The target is a tetratricopeptide repeat protein from Candidatus Pelagibacterales.

Target sequence: MFDYKKIELLIKENKIEKAQKELSNLGNKYYKNDKYLILRSKIFYKNKLYYIAIDTLLIALQFYKHEEIFELLADIYKTIGNEPLSKKMLQKDIRAEVVENLKAQLSNIPKKNV

Starting binder sequence: EEEEEIEELLESMSDEELIEYLRKKLSDLYKLMKEYGKDAFEDKDGAFDKLLKKFNKILDIVWDKLRKKK

Predicted structure:
């Protein structure tokens, strides 16, 4: 069983290095689990690697449409100063289309600082 | 053996090179998902599964390398 709640608690307690180590050890078995990708994104977000966190969540949305993912995307976009995208992630009627446009951009734009 | 060679290469990269490499792997992953869809995700030990596993290993290397510079 994937004990994602232990890792969530470590992240909440700001024990990011422990959380990453535990998550990395579980990756060979759980790399396709919905919570696994979300937790990887949270760890990158806490370490200020914002665009890696965003891209990881966009991949997760290919398979899972959890509200938590949209809420996290909104939070990250707000943190990096993209208020329009942040608000769009919370609009249930348009966010699916917005996400598809963002996924299309994954293949086109390398970024210098993520 | 191939993985060991890749790990040595990645460890020698500059931060910018590493991020570009990661972004390329994300792009490859997205293209496979778009081409094969849900069937690619369900296919054990297929091309998508192998790329996703490699992507997760790259994330570990990126973390180890970049966390020390924050």
């Amino acid at each position: 069983m994937f004990d994602y709640k232990k890792i969530e608690l470590l992240i909440k307690e700001n024990k990011i290095e422990k959380a990453q180590k535990e998550l990395s050890n579980l990756g060979n078995k759980y790399y396709k689990n919905d919570k696994y990708l979300i937790l990887r994104s949270k760890i990158f977000y806490k370490n200020k690697l914002y665009y890696i966190a965003i891209d990881t969540l966009l991949i997760a949305l290919q398979f899972y449409k959890h509200e938590e993912i949209f809420e996290l995307l909104a939070d990250i976009y707000k943190t990096i100063g993209n208020e329009p995208l942040s608000k769009k992630m919370l609009q249930k009627d348009i966010r699916a289309e917005v996400v598809e446009n963002l996924k299309a951009q994954l293949s086109n734009i390398p970024k210098k600082n993520v | 053996e191939e993985e060991e060679e890749i790990e040595e290469l990645l460890e020698s990269m500059s931060d910018e090179e590493l991020i570009e490499y990661l972004r390329k792997k994300l792009s490859d992953l997205y293209k496979l998902m778009k081409e094969y869809g849900k069937d690619a995700f369900e296919d054990k030990d297929g091309a998508f599964d192998k790329l996703l596993k490699k992507f997760n290993k790259i994330l570990d290397i990126v973390w180890d390398k970049l966390r020390k510079k924050k």

All structures and effects on binding reported here come from computation, not experiment.

## Mutant 1

E42->L with K53->R leaves predicted binding about the same, so the starting binder remains the template, the best design so far. Binder loop residue E42 only grazes target K32, and leucine makes no lasting contact. In binder helix 3, R53 still rests against target Y31 and adds a hydrogen bond to it, without evident benefit.

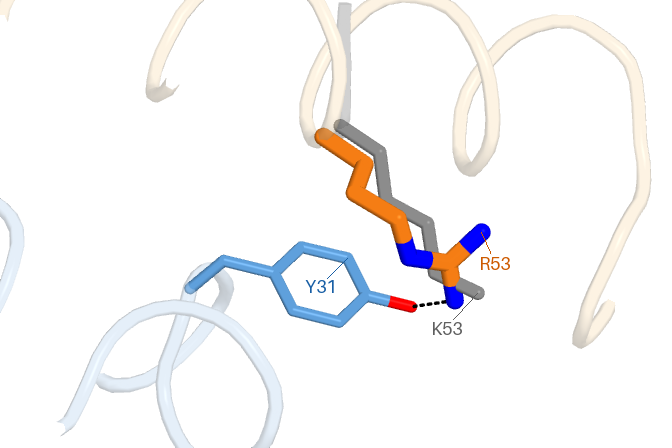
K53->R beside target Y31, with the old side chain gray, the new one orange and target residues blue, as in all close-ups. Each close-up shows one of several predicted models, with close polar atoms joined by dashes; the text follows the consensus of the predictions, so the two can differ.

## Mutant 2

With L29->F, L52->M and R67->S, binding is likely on par with the template, which stays. In helix 2, F29 meets target I59 as leucine did. In helix 3, M52 keeps target Y31 but loses K32, and S67 gives up the salt bridge to target E17. That bridge may be dispensable here.

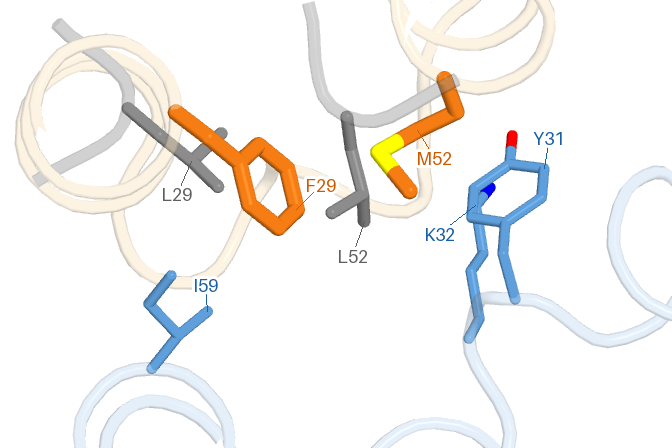
L52->M and L29->F with target Y31, K32 and I59.

## Mutant 3

For Y30->F, L59->Q and W63->Y, binding probably improves greatly, and this mutant becomes the template. In helix 2, F30 keeps target K103 and L106 and adds L58, I59 and Q62, a largely nonpolar patch suited to a ring without a hydroxyl.

In helix 3, L59 lay against target R40 and F44. Glutamine retains F44, reaches I52 and hydrogen bonds to R40 and T56. The smaller Y63 trades target I16 and E17 for F44 and L49, and hydrogen bonds to N47. Both residues plausibly suit a surface mixing polar and nonpolar groups, although the three contributions cannot be separated.

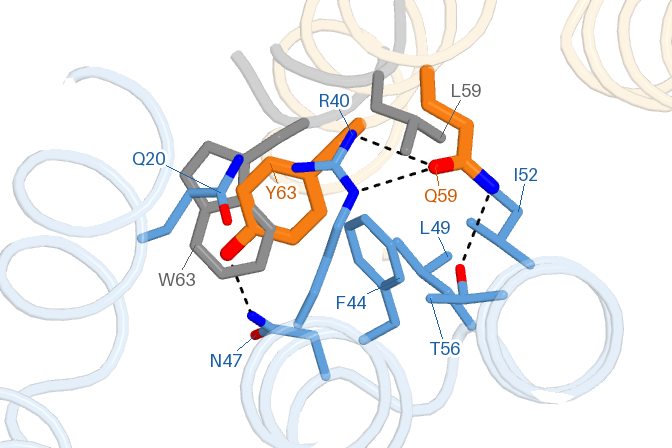
W63->Y and L59->Q among target Q20, R40, F44, N47, L49, I52 and T56.

## Mutant 4

N56->D with R67->S is judged worse in predicted binding and is discarded. Binder N56, in helix 3, hydrogen bonds to target Y36 and R40. Aspartate keeps the Y36 bond, touches Y31 and forms a salt bridge with R40 in place of the hydrogen bonds. S67 again loses target E17. Since mutant 2 tolerated that loss on the earlier template, D56 is the likelier cause.

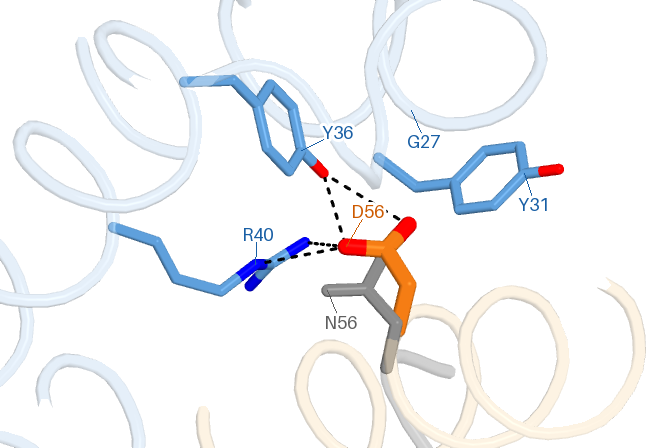
N56->D with target G27, Y31, Y36 and R40.

## Mutant 5

Relative to the template, E42->Y with N56->D weakens the modelled association and is dropped. Neither residue at binder position 42 holds a contact, while D56 repeats its pairing with target R40. This points again to aspartate, whose charge may be costly to bury beside the target's tyrosines.

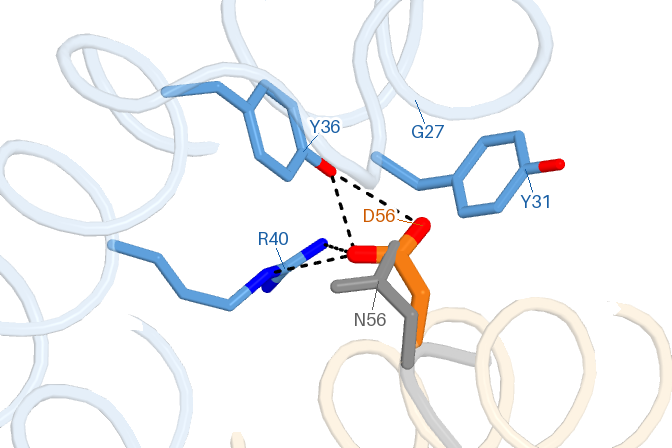
N56->D near target Y31, Y36 and R40.

## Mutant 6

On this prediction, F41->L with N56->D would make binding weaker, so the template stands. In the binder loop, the smaller L41 keeps target F63 but loses Q62. D56 behaves as before, and binder Y63 loses target L49, as in both earlier D56 mutants. The new salt bridge apparently does not make up for the neutral amide.

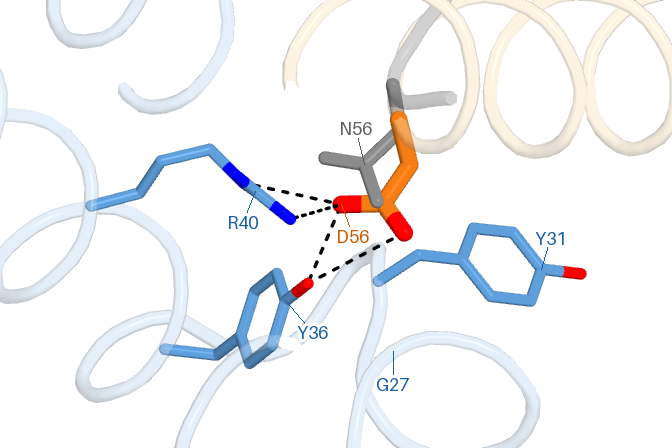
N56->D and target G27, Y31, Y36 and R40.

## Mutant 7

With R23->Y and D60->Y, binding is likely far looser, and the mutant is rejected. In the template, R23 of helix 2 touches target Y51 and hydrogen bonds to the I109 backbone. D60 of helix 3 hydrogen bonds to target Q20 and S24 and pairs with R40. Both charges give way to bulky rings, and no reliable pose emerges to show which change matters more.

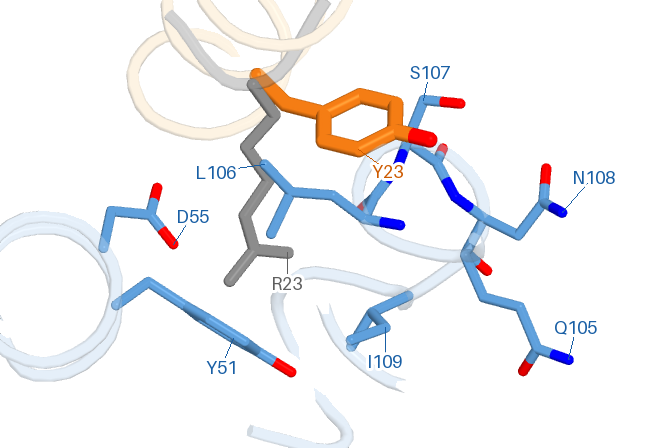
R23->Y laid onto the template's pose, near target Y51, D55 and I109.

## Mutant 8

For L26->M, F55->W and N56->Q, binding probably deteriorates, and none is kept. M26 in helix 2 adds target L58, and W55 in helix 3 adds target D55 to its I59 contact. The longer Q56 loses target Y36 and bonds to the Y31 backbone instead. Asparagine may have the better reach, though the larger neighbors could also contribute.

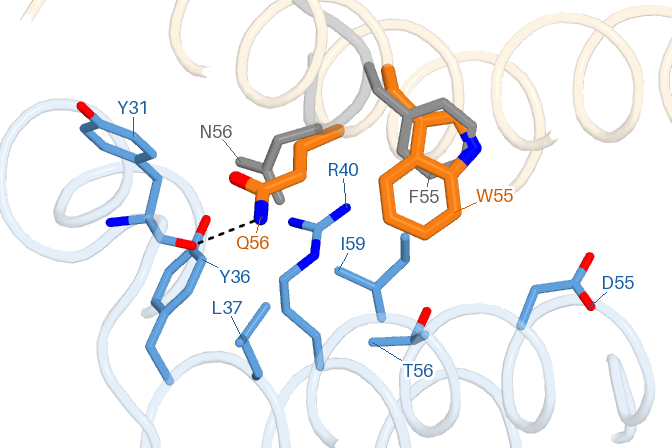
N56->Q and F55->W with target Y31, Y36, R40, D55 and I59.

## Mutant 9

R23->K, Q59->W and L66->F together are judged far worse in predicted binding and are set aside. K23 holds no target contact despite keeping the charge, suggesting that arginine's longer reach and multiple hydrogen bond donors matter. W59 lies against target L37, R40, F44 and T56 but forfeits glutamine's hydrogen bonds. F66, in helix 3, touches target L49 as leucine did.

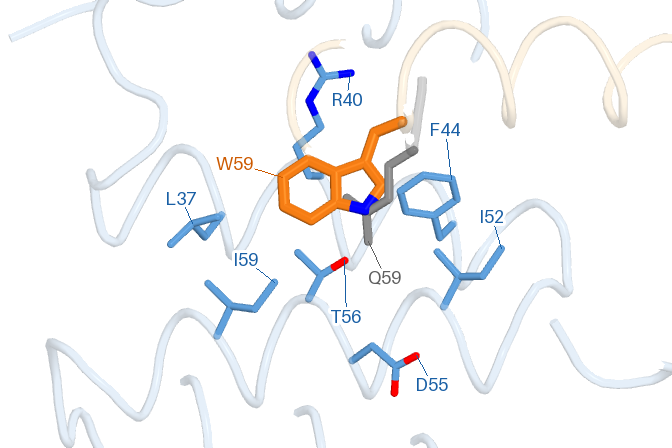
Q59->W among target L37, R40, F44 and T56.

## Mutant 10

Relative to the template, E16->Q, R23->W and Q59->W greatly weaken the modelled association and are not retained. E16, in helix 2, only brushed target K111, whereas R23 and Q59 supplied hydrogen bonds. Placing tryptophan at both sites is the likelier problem, but the pose is too uncertain to assign new contacts.

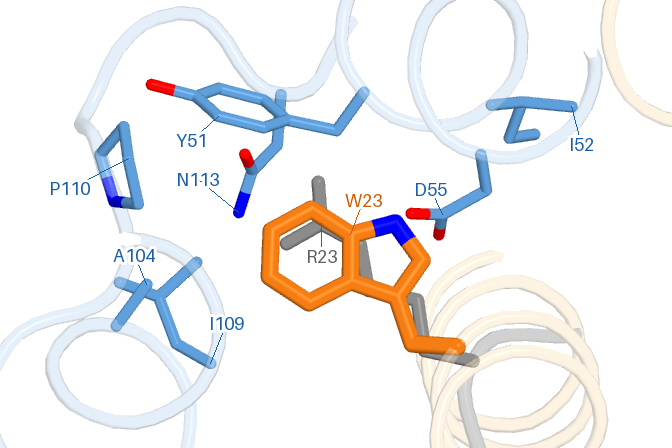
R23->W with target Y51, D55, I109, P110 and N113.

## Mutant 11

On this prediction, F30->Q, Q59->F and Y63->N would make binding weaker, so the template is unchanged. Q30 hydrogen bonds to target Q62 but loses L58, K103 and L106. F59 touches target R40 and F44 without hydrogen bonding. N63 bonds to target Q20 and N47 but leaves I43, F44 and L49. The pose shifts, and the new polar contacts seem poor compensation for lost ring packing.

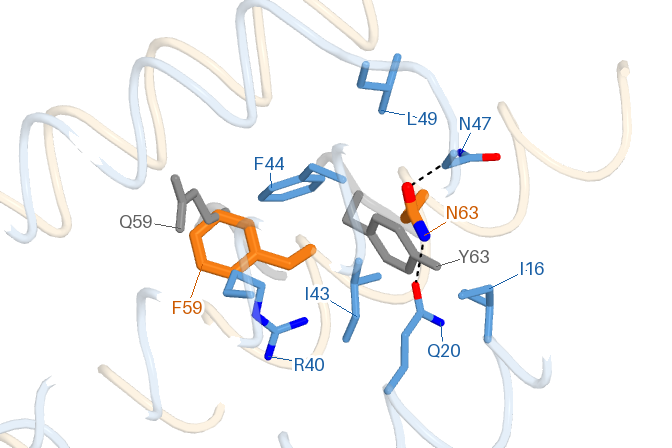
Y63->N and Q59->F with target Q20, R40, I43, F44, N47 and L49.

## Mutant 12

With R23->S, D49->E and Y63->W, binding is likely far looser, and the mutant is discarded. The substitutions shorten the residue that reached the target I109 backbone, lengthen the helix 3 acid that engaged target Y31 and K32, and remove the hydroxyl near target N47. Without a dependable pose, the cause remains open.

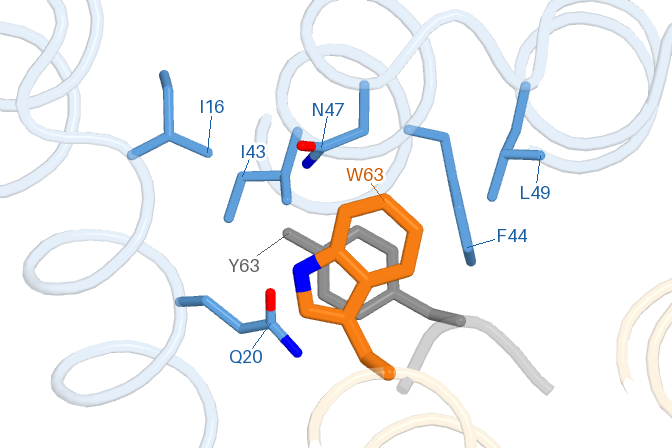
Y63->W with target I16, Q20, I43, F44, N47 and L49.

## Mutant 13

For R23->S with F41->L, binding probably deteriorates sharply, and the template stays. S23 loses target Y51 and I109 and merely skims L106, while L41 again loses target Q62. L41 accompanied a smaller decline in mutant 6, and every mutant lacking R23 fares far worse, which implicates the missing arginine.

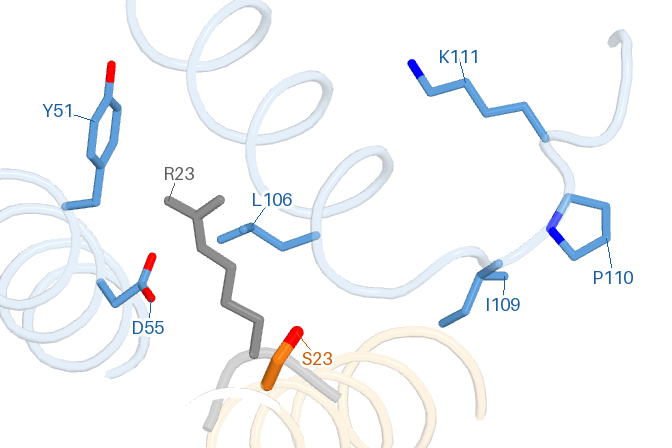
R23->S with target Y51, D55, L106 and I109.

## Mutant 14

M33->I, D49->T and R67->V together are judged worse in predicted binding and are dropped. I33, in helix 2, adds target F63 to its Q62 contact. T49 hydrogen bonds to target K32 but loses aspartate's salt bridge there and its bond to Y31. V67 exchanges the target E17 salt bridge for contact with N47. The lost charge pairing may outweigh the added packing.

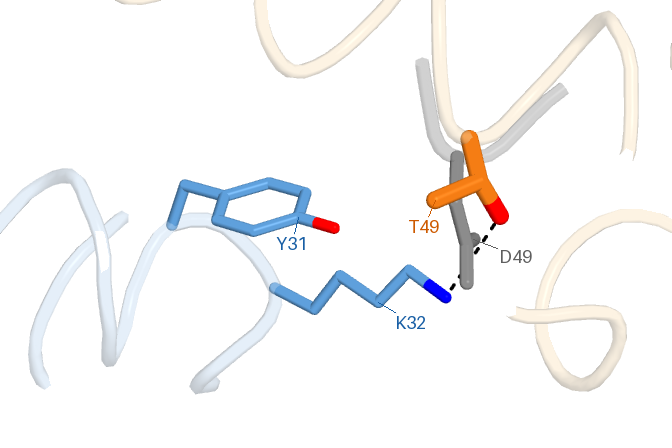
D49->T beside target Y31 and K32.

## Mutant 15

Relative to the template, Q59->L with Y63->W greatly weakens the modelled association and is rejected. These reversions remove the hydrogen bonds to target R40, T56 and N47, along with the I52 and L49 contacts, although W63 regains target I16. Because F30 remains, the result shows that the Q59 and Y63 pair matters, without distinguishing between them.

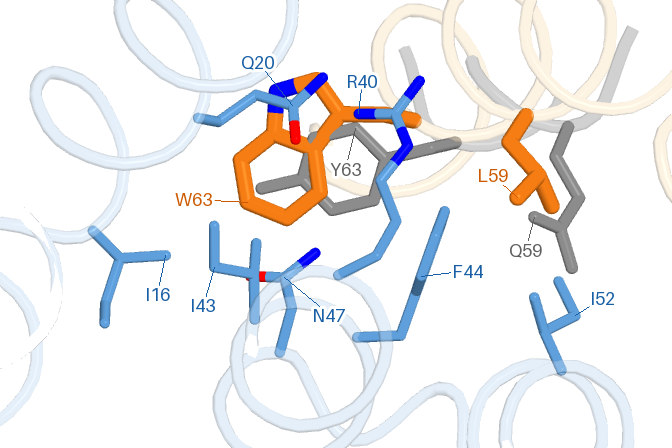
Y63->W and Q59->L with target I16, Q20, R40, F44, N47 and I52.

## Mutant 16

On this prediction, L22->Y with K53->R would make binding far stronger, and the mutant becomes the template. In helix 2, Y22 keeps leucine's contact with target I52, while also resting against D55 and hydrogen bonding to it. R53 touches target Y31 as lysine did. Nearby, binder E20 gains a salt bridge to target K111, and R23 a bond to the P110 backbone. Y22 is the likelier source of the gain, since R53 brought no evident benefit in mutant 1, but it is never tested alone.

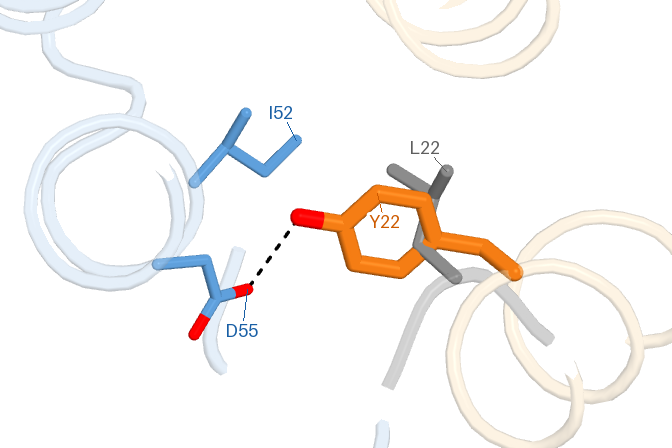
L22->Y with target I52 and D55.

## What the predictions favor

Mutant 16 is the best design, carrying L22->Y, Y30->F, K53->R, L59->Q and W63->Y. Its interface is confidently modelled, and its predicted binding far exceeds that of the starting binder.

Final binder sequence: EEEEEIEELLESMSDEELIEYYRKKLSDLFKLMKEYGKDAFEDKDGAFDKLLRKFNKIQDIVYDKLRKKK

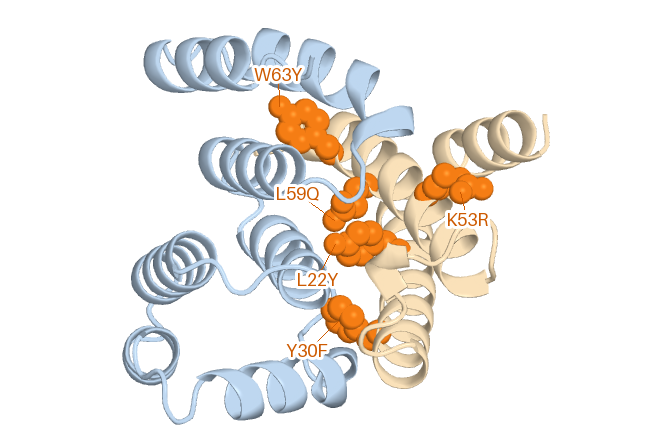
The final complex, with the target pale blue, the binder pale orange and side chains that differ from the start as orange spheres.

On binder helix 2, the predictions favor arginine at 23, which in the final model hydrogen bonds to the target backbone at I109, P110 and N113. They also favor tyrosine at 22, spanning target I52 and D55, and phenylalanine at 30, against target L58, K103 and L106.

On helix 3, they favor neutral amides at 56 and 59, bonding to target Y36, R40 and T56, and tyrosine at 63, covering target I43, F44 and L49 while bonding to N47. Aspartates at 49 and 60 complement target K32 and R40 and appear worth keeping.

The changes to avoid are replacing R23, even with lysine, placing aspartate or glutamine at 56, putting hydrophobic residues at 59, and trading the rings at 30 and 63 for small or polar side chains. Tryptophan at 63 is also disfavored. Each inference rests on combined substitutions, but together they suggest that this target rewards side chains that pack closely while satisfying its polar groups, more than added bulk or charge alone.